# Fitting a nanobody to a bacterial SCP domain

Aromatic rings, aliphatic side chains, a stretch of strand and charges of both signs lie close together at this site on an SCP domain-containing protein from Rhodobacterales. A binder has to cover the greasy parts without leaving polar groups cut off from both water and a partner.

The target sequence: MVRLTALMTAAVVALAACQPATPTAGTDGKPLSKVYKIGRNDAGKLQFRMLDSVNALRQAQGVAPVTLNPKLNAAAATHSRDMAAQNRPWHFGSDGSSPIDRVQRVGYTGQLVGENISESYETELETLGAWIEQPDTRRTIMSANAQDMGFSWHQESNGKIWWTMIMGNPSSTPLIPSANPSASRLVPDRVDNPEDTATDEQAETIVGTTG

The starting nanobody: EVQLVESGGGVVQPGGSLRLSCAASGFTFSEYNMYWYRQAAGIERELIASISNRGWTYYVKSVKGRFTISRDNSENTMYLQMNSLRAEDTGLYYCAKPDPEYKGPSAWSVDRKFYWGQGTLVTVSS

Residues are numbered sequentially along each chain, not by an antibody scheme. The structures are computed, so every effect on binding is a prediction rather than a measurement.

The nanobody initially lays its second binding loop, CDR2, against target Trp90 and Phe92, while its third, CDR3, reaches target His91 and the adjacent strand. Each variant makes one mutation in the running best, beginning with this design.

## Threonine in place of Trp108

Basically, threonine in place of Trp108 pushes predicted binding sharply downward. This CDR3 tryptophan rests against target His91, Pro99, Ile100 and Leu112, and its backbone hydrogen-bonds to that of Glu115. With threonine, no reliable binding arrangement emerges, probably because a small polar group cannot cover that largely hydrophobic patch.

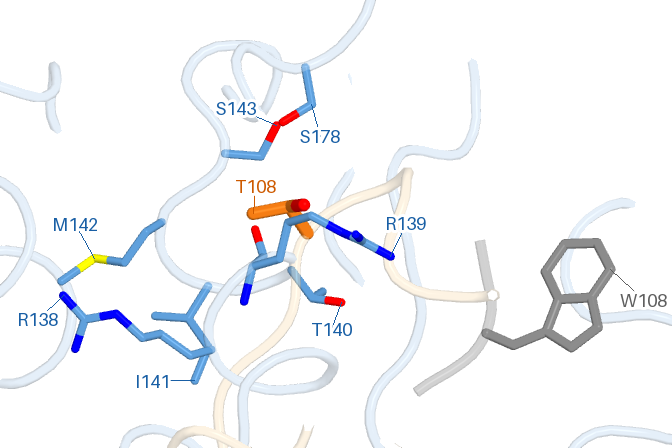
Threonine (orange) in place of Trp108 (gray), with target residues in blue, including Arg139, Thr140 and Ile141. Dashes in these pictures mark polar contacts in a single prediction; a bond that most other predictions lack is treated as absent in the text.

## Aspartate in place of Asn33

With aspartate in place of Asn33, the target is predicted to be engaged far better than by the running best. The CDR1 asparagine only grazes target Trp90, whereas aspartate hydrogen-bonds to it. A carboxylate is a good partner for the indole NH, though the binder also shifts, so this bond may not explain the whole gain. The mutation is carried forward.

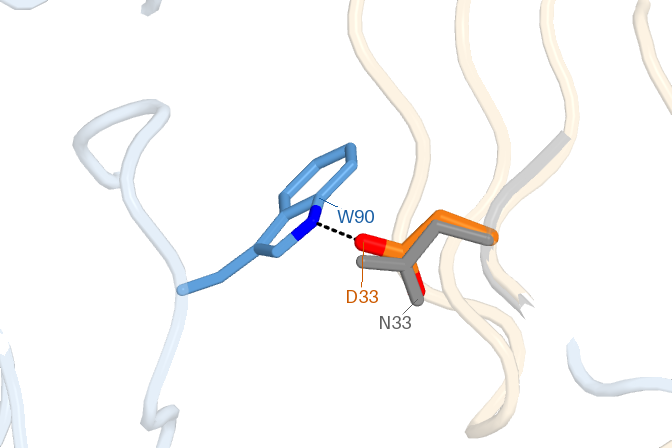
Aspartate in place of Asn33, with target Trp90.

## Valine in place of Trp108

Consider valine in place of Trp108. Relative to the running best, predicted affinity is greatly lowered. The binder can no longer be placed with confidence. Valine is hydrophobic, yet it fails as threonine does, suggesting that the patch around target Pro99, Ile100 and Leu112 calls for the reach and flat face of a large ring.

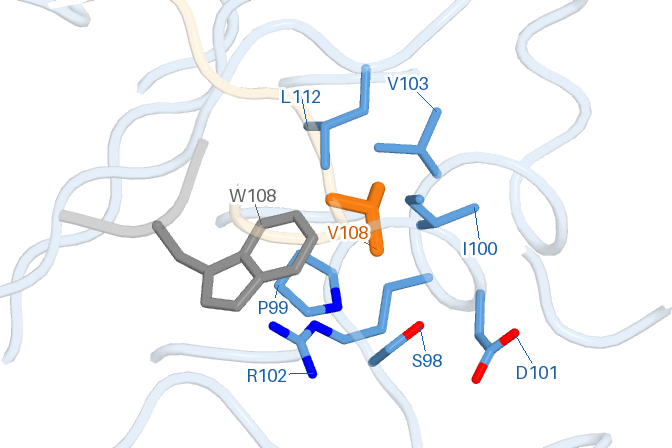
Valine in place of Trp108, with target residues including Pro99, Ile100 and Leu112.

## Tryptophan in place of Arg54

Modelled binding, given tryptophan in place of Arg54, drops steeply. In the running best this CDR2 arginine just brushes target Pro89. Tryptophan leans more fully on that proline, and the binder moves. The added contact does not explain the loss, although the rigid ring may disturb the fit elsewhere.

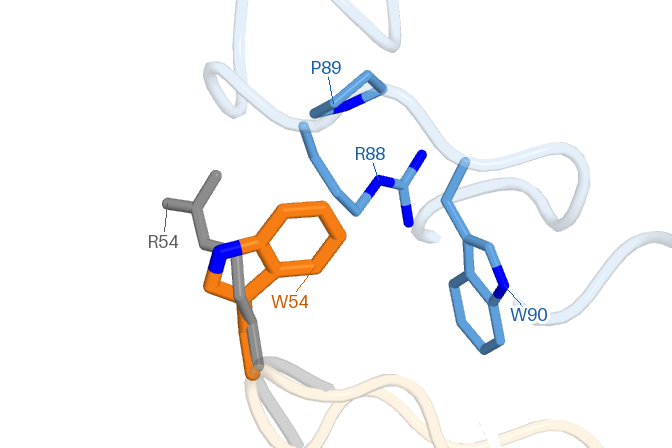
Tryptophan in place of Arg54, with target Arg88, Pro89 and Trp90.

## Histidine in place of Ala107

Where histidine stands in place of Ala107, predicted affinity slips. The CDR3 alanine sits against target Asp136 and Thr137, and its backbone hydrogen-bonds to target His91. Histidine keeps all this and adds hydrogen bonds to target Asn116, Thr140 and the Asp136 backbone. As the pose adjusts, binder Glu101 and Val110 pick up contacts with target Arg139 and Ile100, respectively. Accommodating the ring may cost more than these additions repay.

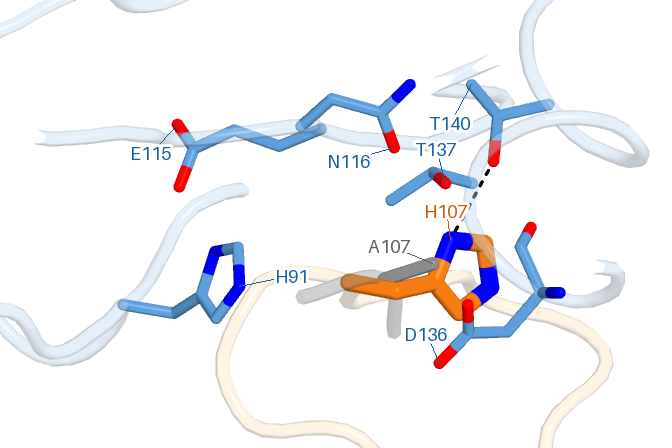
Histidine in place of Ala107, with target residues including Asn116, Asp136 and Thr140.

## Lysine in place of Asp111

The binder with lysine in place of Asp111 is predicted to underperform the running best by a wide margin. The CDR3 aspartate touches target Ser178, while the lysine variant finds no convincing pose. Reversing the charge in the vicinity of target Arg139 could cause repulsion, but the serine contact alone explains little.

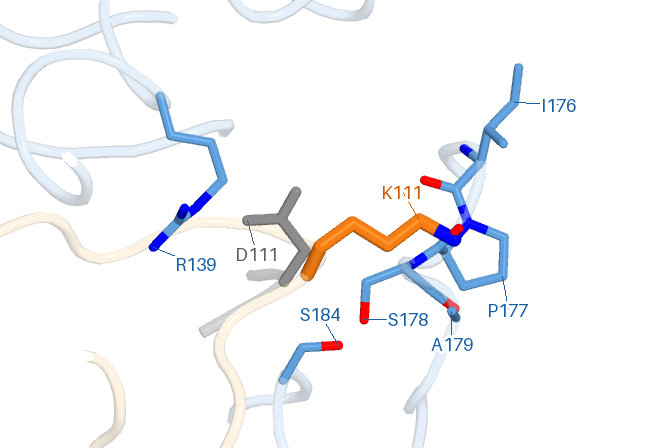
Lysine in place of Asp111, with target residues including Arg139 and Ser178.

## Glutamine in place of Trp56

Basically, glutamine in place of Trp56 pushes computed binding far downward. The CDR2 tryptophan spreads across target Arg88, Pro89 and Trp90, and without it the binder's placement becomes uncertain. All three side chains can stack against an aromatic face, which a flexible amide presumably cannot replace.

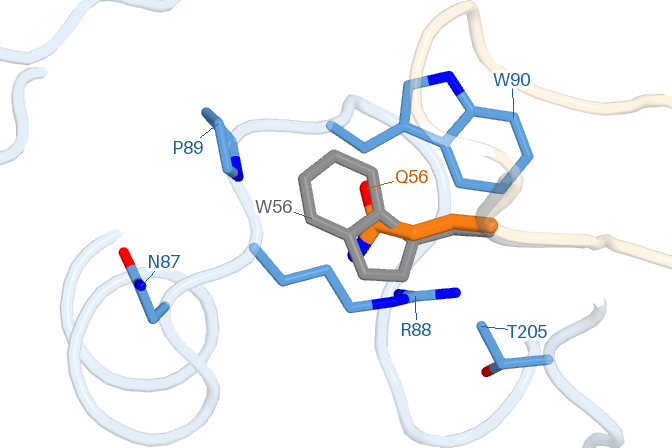
Glutamine in place of Trp56, with target residues including Arg88, Pro89 and Trp90.

## Arginine in place of Tyr58

With arginine in place of Tyr58, the target is expected to be engaged far worse than by the running best. This CDR2 tyrosine nestles against target Trp90, Phe92 and Gly96. Arginine yields no dependable complex, plausibly because it trades ring-to-ring packing for a charge that is costly to bury.

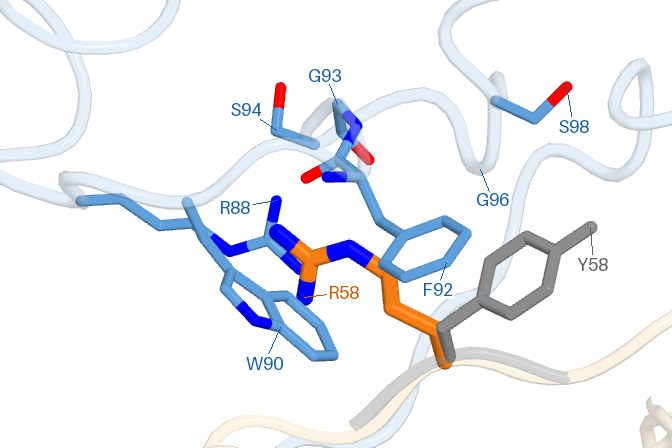
Arginine in place of Tyr58, with target residues including Trp90, Phe92 and Gly96.

## Aspartate in place of Pro100

Consider aspartate in place of Pro100. Relative to the running best, predicted affinity is raised. Neither residue keeps a lasting contact with the target, but the binder settles differently: its Pro105 now meets target Trp90, its Val110 meets Ile100, and its Lys113 meets Leu186. Removing proline's constraint may let CDR3 fit more closely, and a negative charge may suit nearby target Arg139. Asp100 joins Asp33 in the running best.

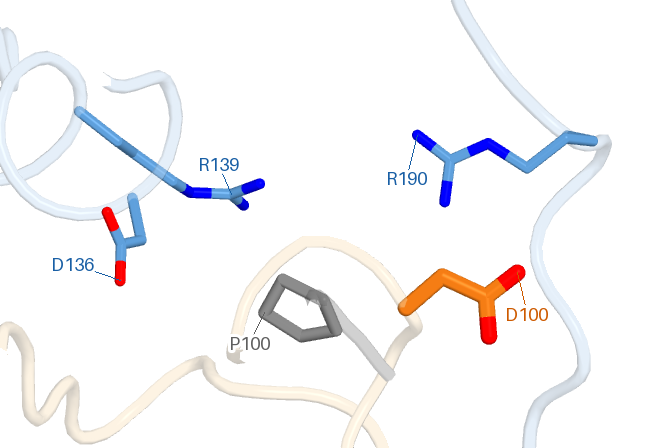
Aspartate in place of Pro100, with target Asp136, Arg139 and Arg190.

## Proline in place of Gly104

Predicted binding, given proline in place of Gly104, stays level. Neither residue holds on to the target, but the surrounding CDR3 contacts rearrange. Binder Asp100 takes over from Glu101 in a salt bridge with target Arg139, while approaching the like-charged target Asp136. Binder Tyr102 leaves Asp136 to hydrogen-bond with the backbone of target Pro89, and binder Pro105 loses target Trp90. These trades appear to cancel, and glycine stays.

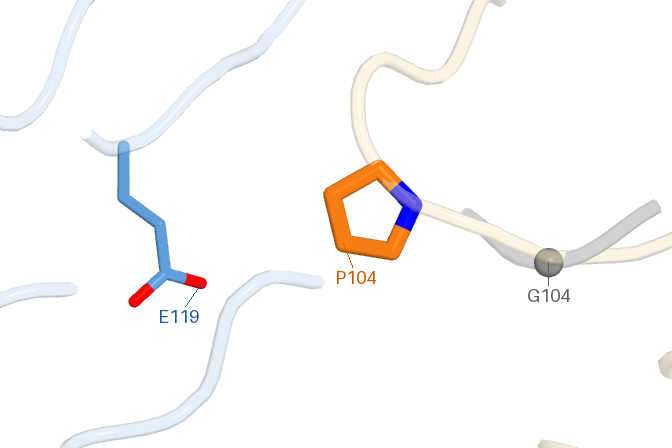
Proline in place of Gly104, with target Glu119.

## Arginine in place of Tyr58, alongside Asp100

Where arginine is put in place of Tyr58 again, now with Asp100 present, computed affinity falls a long way. The tyrosine's packing against target Trp90, Phe92 and Gly96 once more gives way to an unresolved pose. The gain in CDR3 apparently cannot make up for this ring.

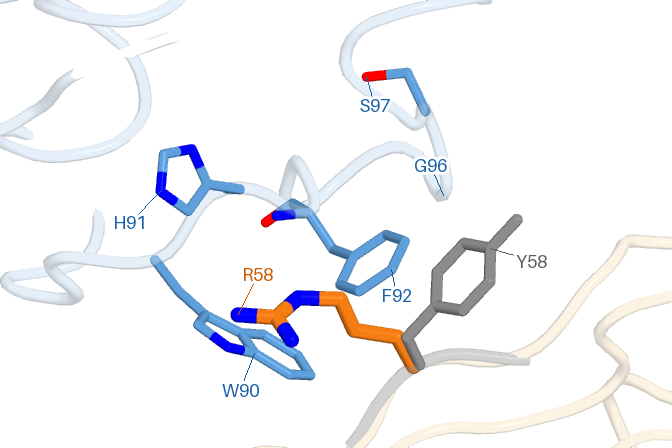
Arginine in place of Tyr58, with target residues including Trp90, His91 and Phe92.

## Serine in place of Ala107

The binder with serine in place of Ala107 matches the running best in predicted affinity. Serine retains alanine's contacts and adds hydrogen bonds involving target Glu115, Asn116, Asp136 and Thr140. Meanwhile binder Tyr102 and Pro105 lose their packing against target Asp136 and Trp90, respectively. The new bonds may merely offset those losses and the cost of stripping water from the hydroxyl. Alanine is kept.

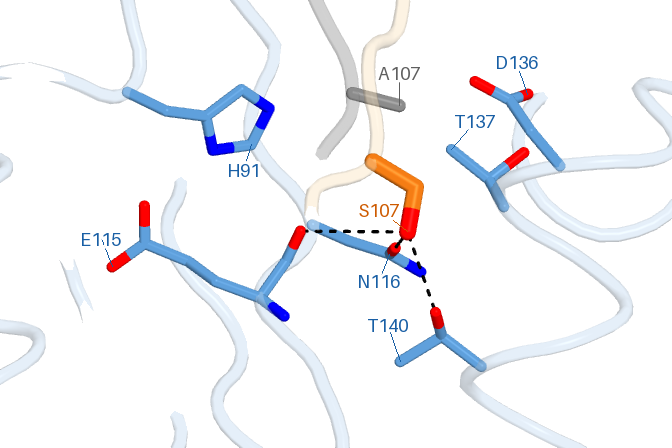
Serine in place of Ala107, with target residues including Glu115, Asn116 and Thr140.

## Leucine in place of Ala107

Basically, leucine in place of Ala107 pushes predicted binding steeply downward. Leucine reaches the same target residues as alanine, but the binder shifts and its Val110 parts from target Ile100. Together, the variants here suggest a cramped polar recess: serine fits, histidine partly pays for its bulk with hydrogen bonds, and leucine's side chain cannot.

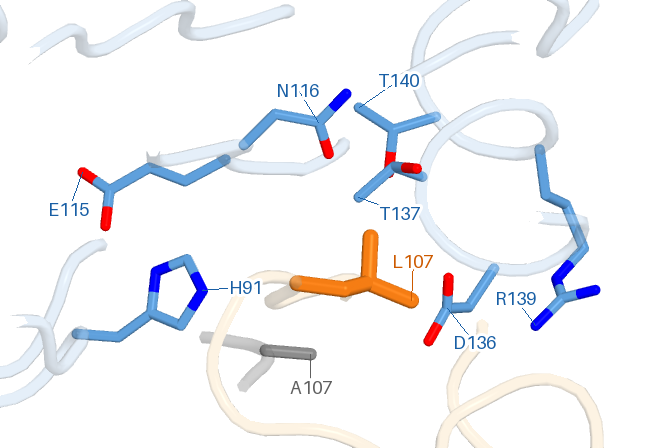
Leucine in place of Ala107, with target residues including His91, Asp136 and Thr137.

## Phenylalanine in place of Ser52

With phenylalanine in place of Ser52, modelled engagement of the target is far worse than for the running best. The small CDR2 serine lies against target Trp90. Phenylalanine reaches target Phe92 as well, but the binder is displaced: its Asp33 and Ser50 lose their contacts with Trp90, and its Val110 leaves Ile100. The ring seems to crowd a spot that is already well filled.

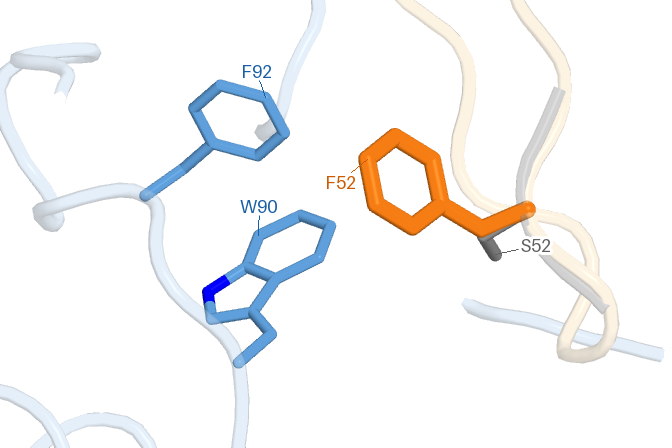
Phenylalanine in place of Ser52, with target Trp90 and Phe92.

## Methionine in place of Arg112

Consider methionine in place of Arg112. Relative to the running best, expected affinity is raised. The pose changes, yet neither CDR3 side chain consistently touches the target, so contacts do not explain the gain. Shedding a positive charge or altering the loop's shape might contribute. The mutation is kept.

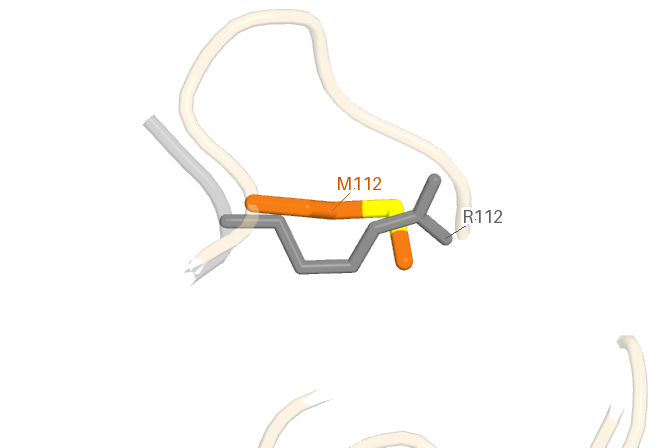
Methionine in place of Arg112, with no target residue close enough to be drawn.

## The resulting design

The best design overall combines Asp33, Asp100 and Met112, and is predicted to bind far better than the starting nanobody, with a confidently modelled interface.

Its sequence: EVQLVESGGGVVQPGGSLRLSCAASGFTFSEYDMYWYRQAAGIERELIASISNRGWTYYVKSVKGRFTISRDNSENTMYLQMNSLRAEDTGLYYCAKPDDEYKGPSAWSVDMKFYWGQGTLVTVSS

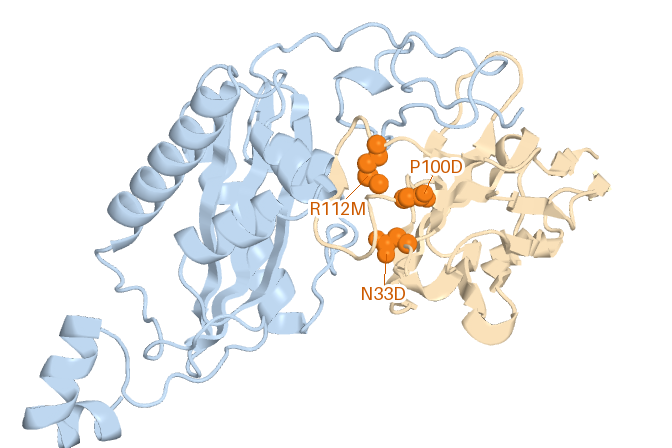
The whole final complex, with the target pale blue, the binder pale orange and the side chains that differ from the start as orange spheres.

## What this target wants

The predictions favor large aromatic side chains at three binder positions: Trp108 against target His91, Pro99, Ile100 and Leu112, and Trp56 and Tyr58 on the target loop bearing Trp90. Backbone hydrogen bonds from binder Ser106, Trp108 and Val110 fasten CDR3 along the target's strand. Around target Trp90, the favored partners include a hydrogen-bonding aspartate at binder position 33 and a small serine at 52. Position 107 likewise does best small, as alanine or serine.

Away from direct contact, the predictions prefer Asp100 and Met112 in the binder. All three retained mutations make its net charge more negative, but that is no general rule, since tryptophan in place of Arg54 fares badly. The changes to avoid also include replacing the aromatic anchors with smaller or charged residues, putting lysine at 111, and adding bulk at 52 or 107, even when it brings new contacts.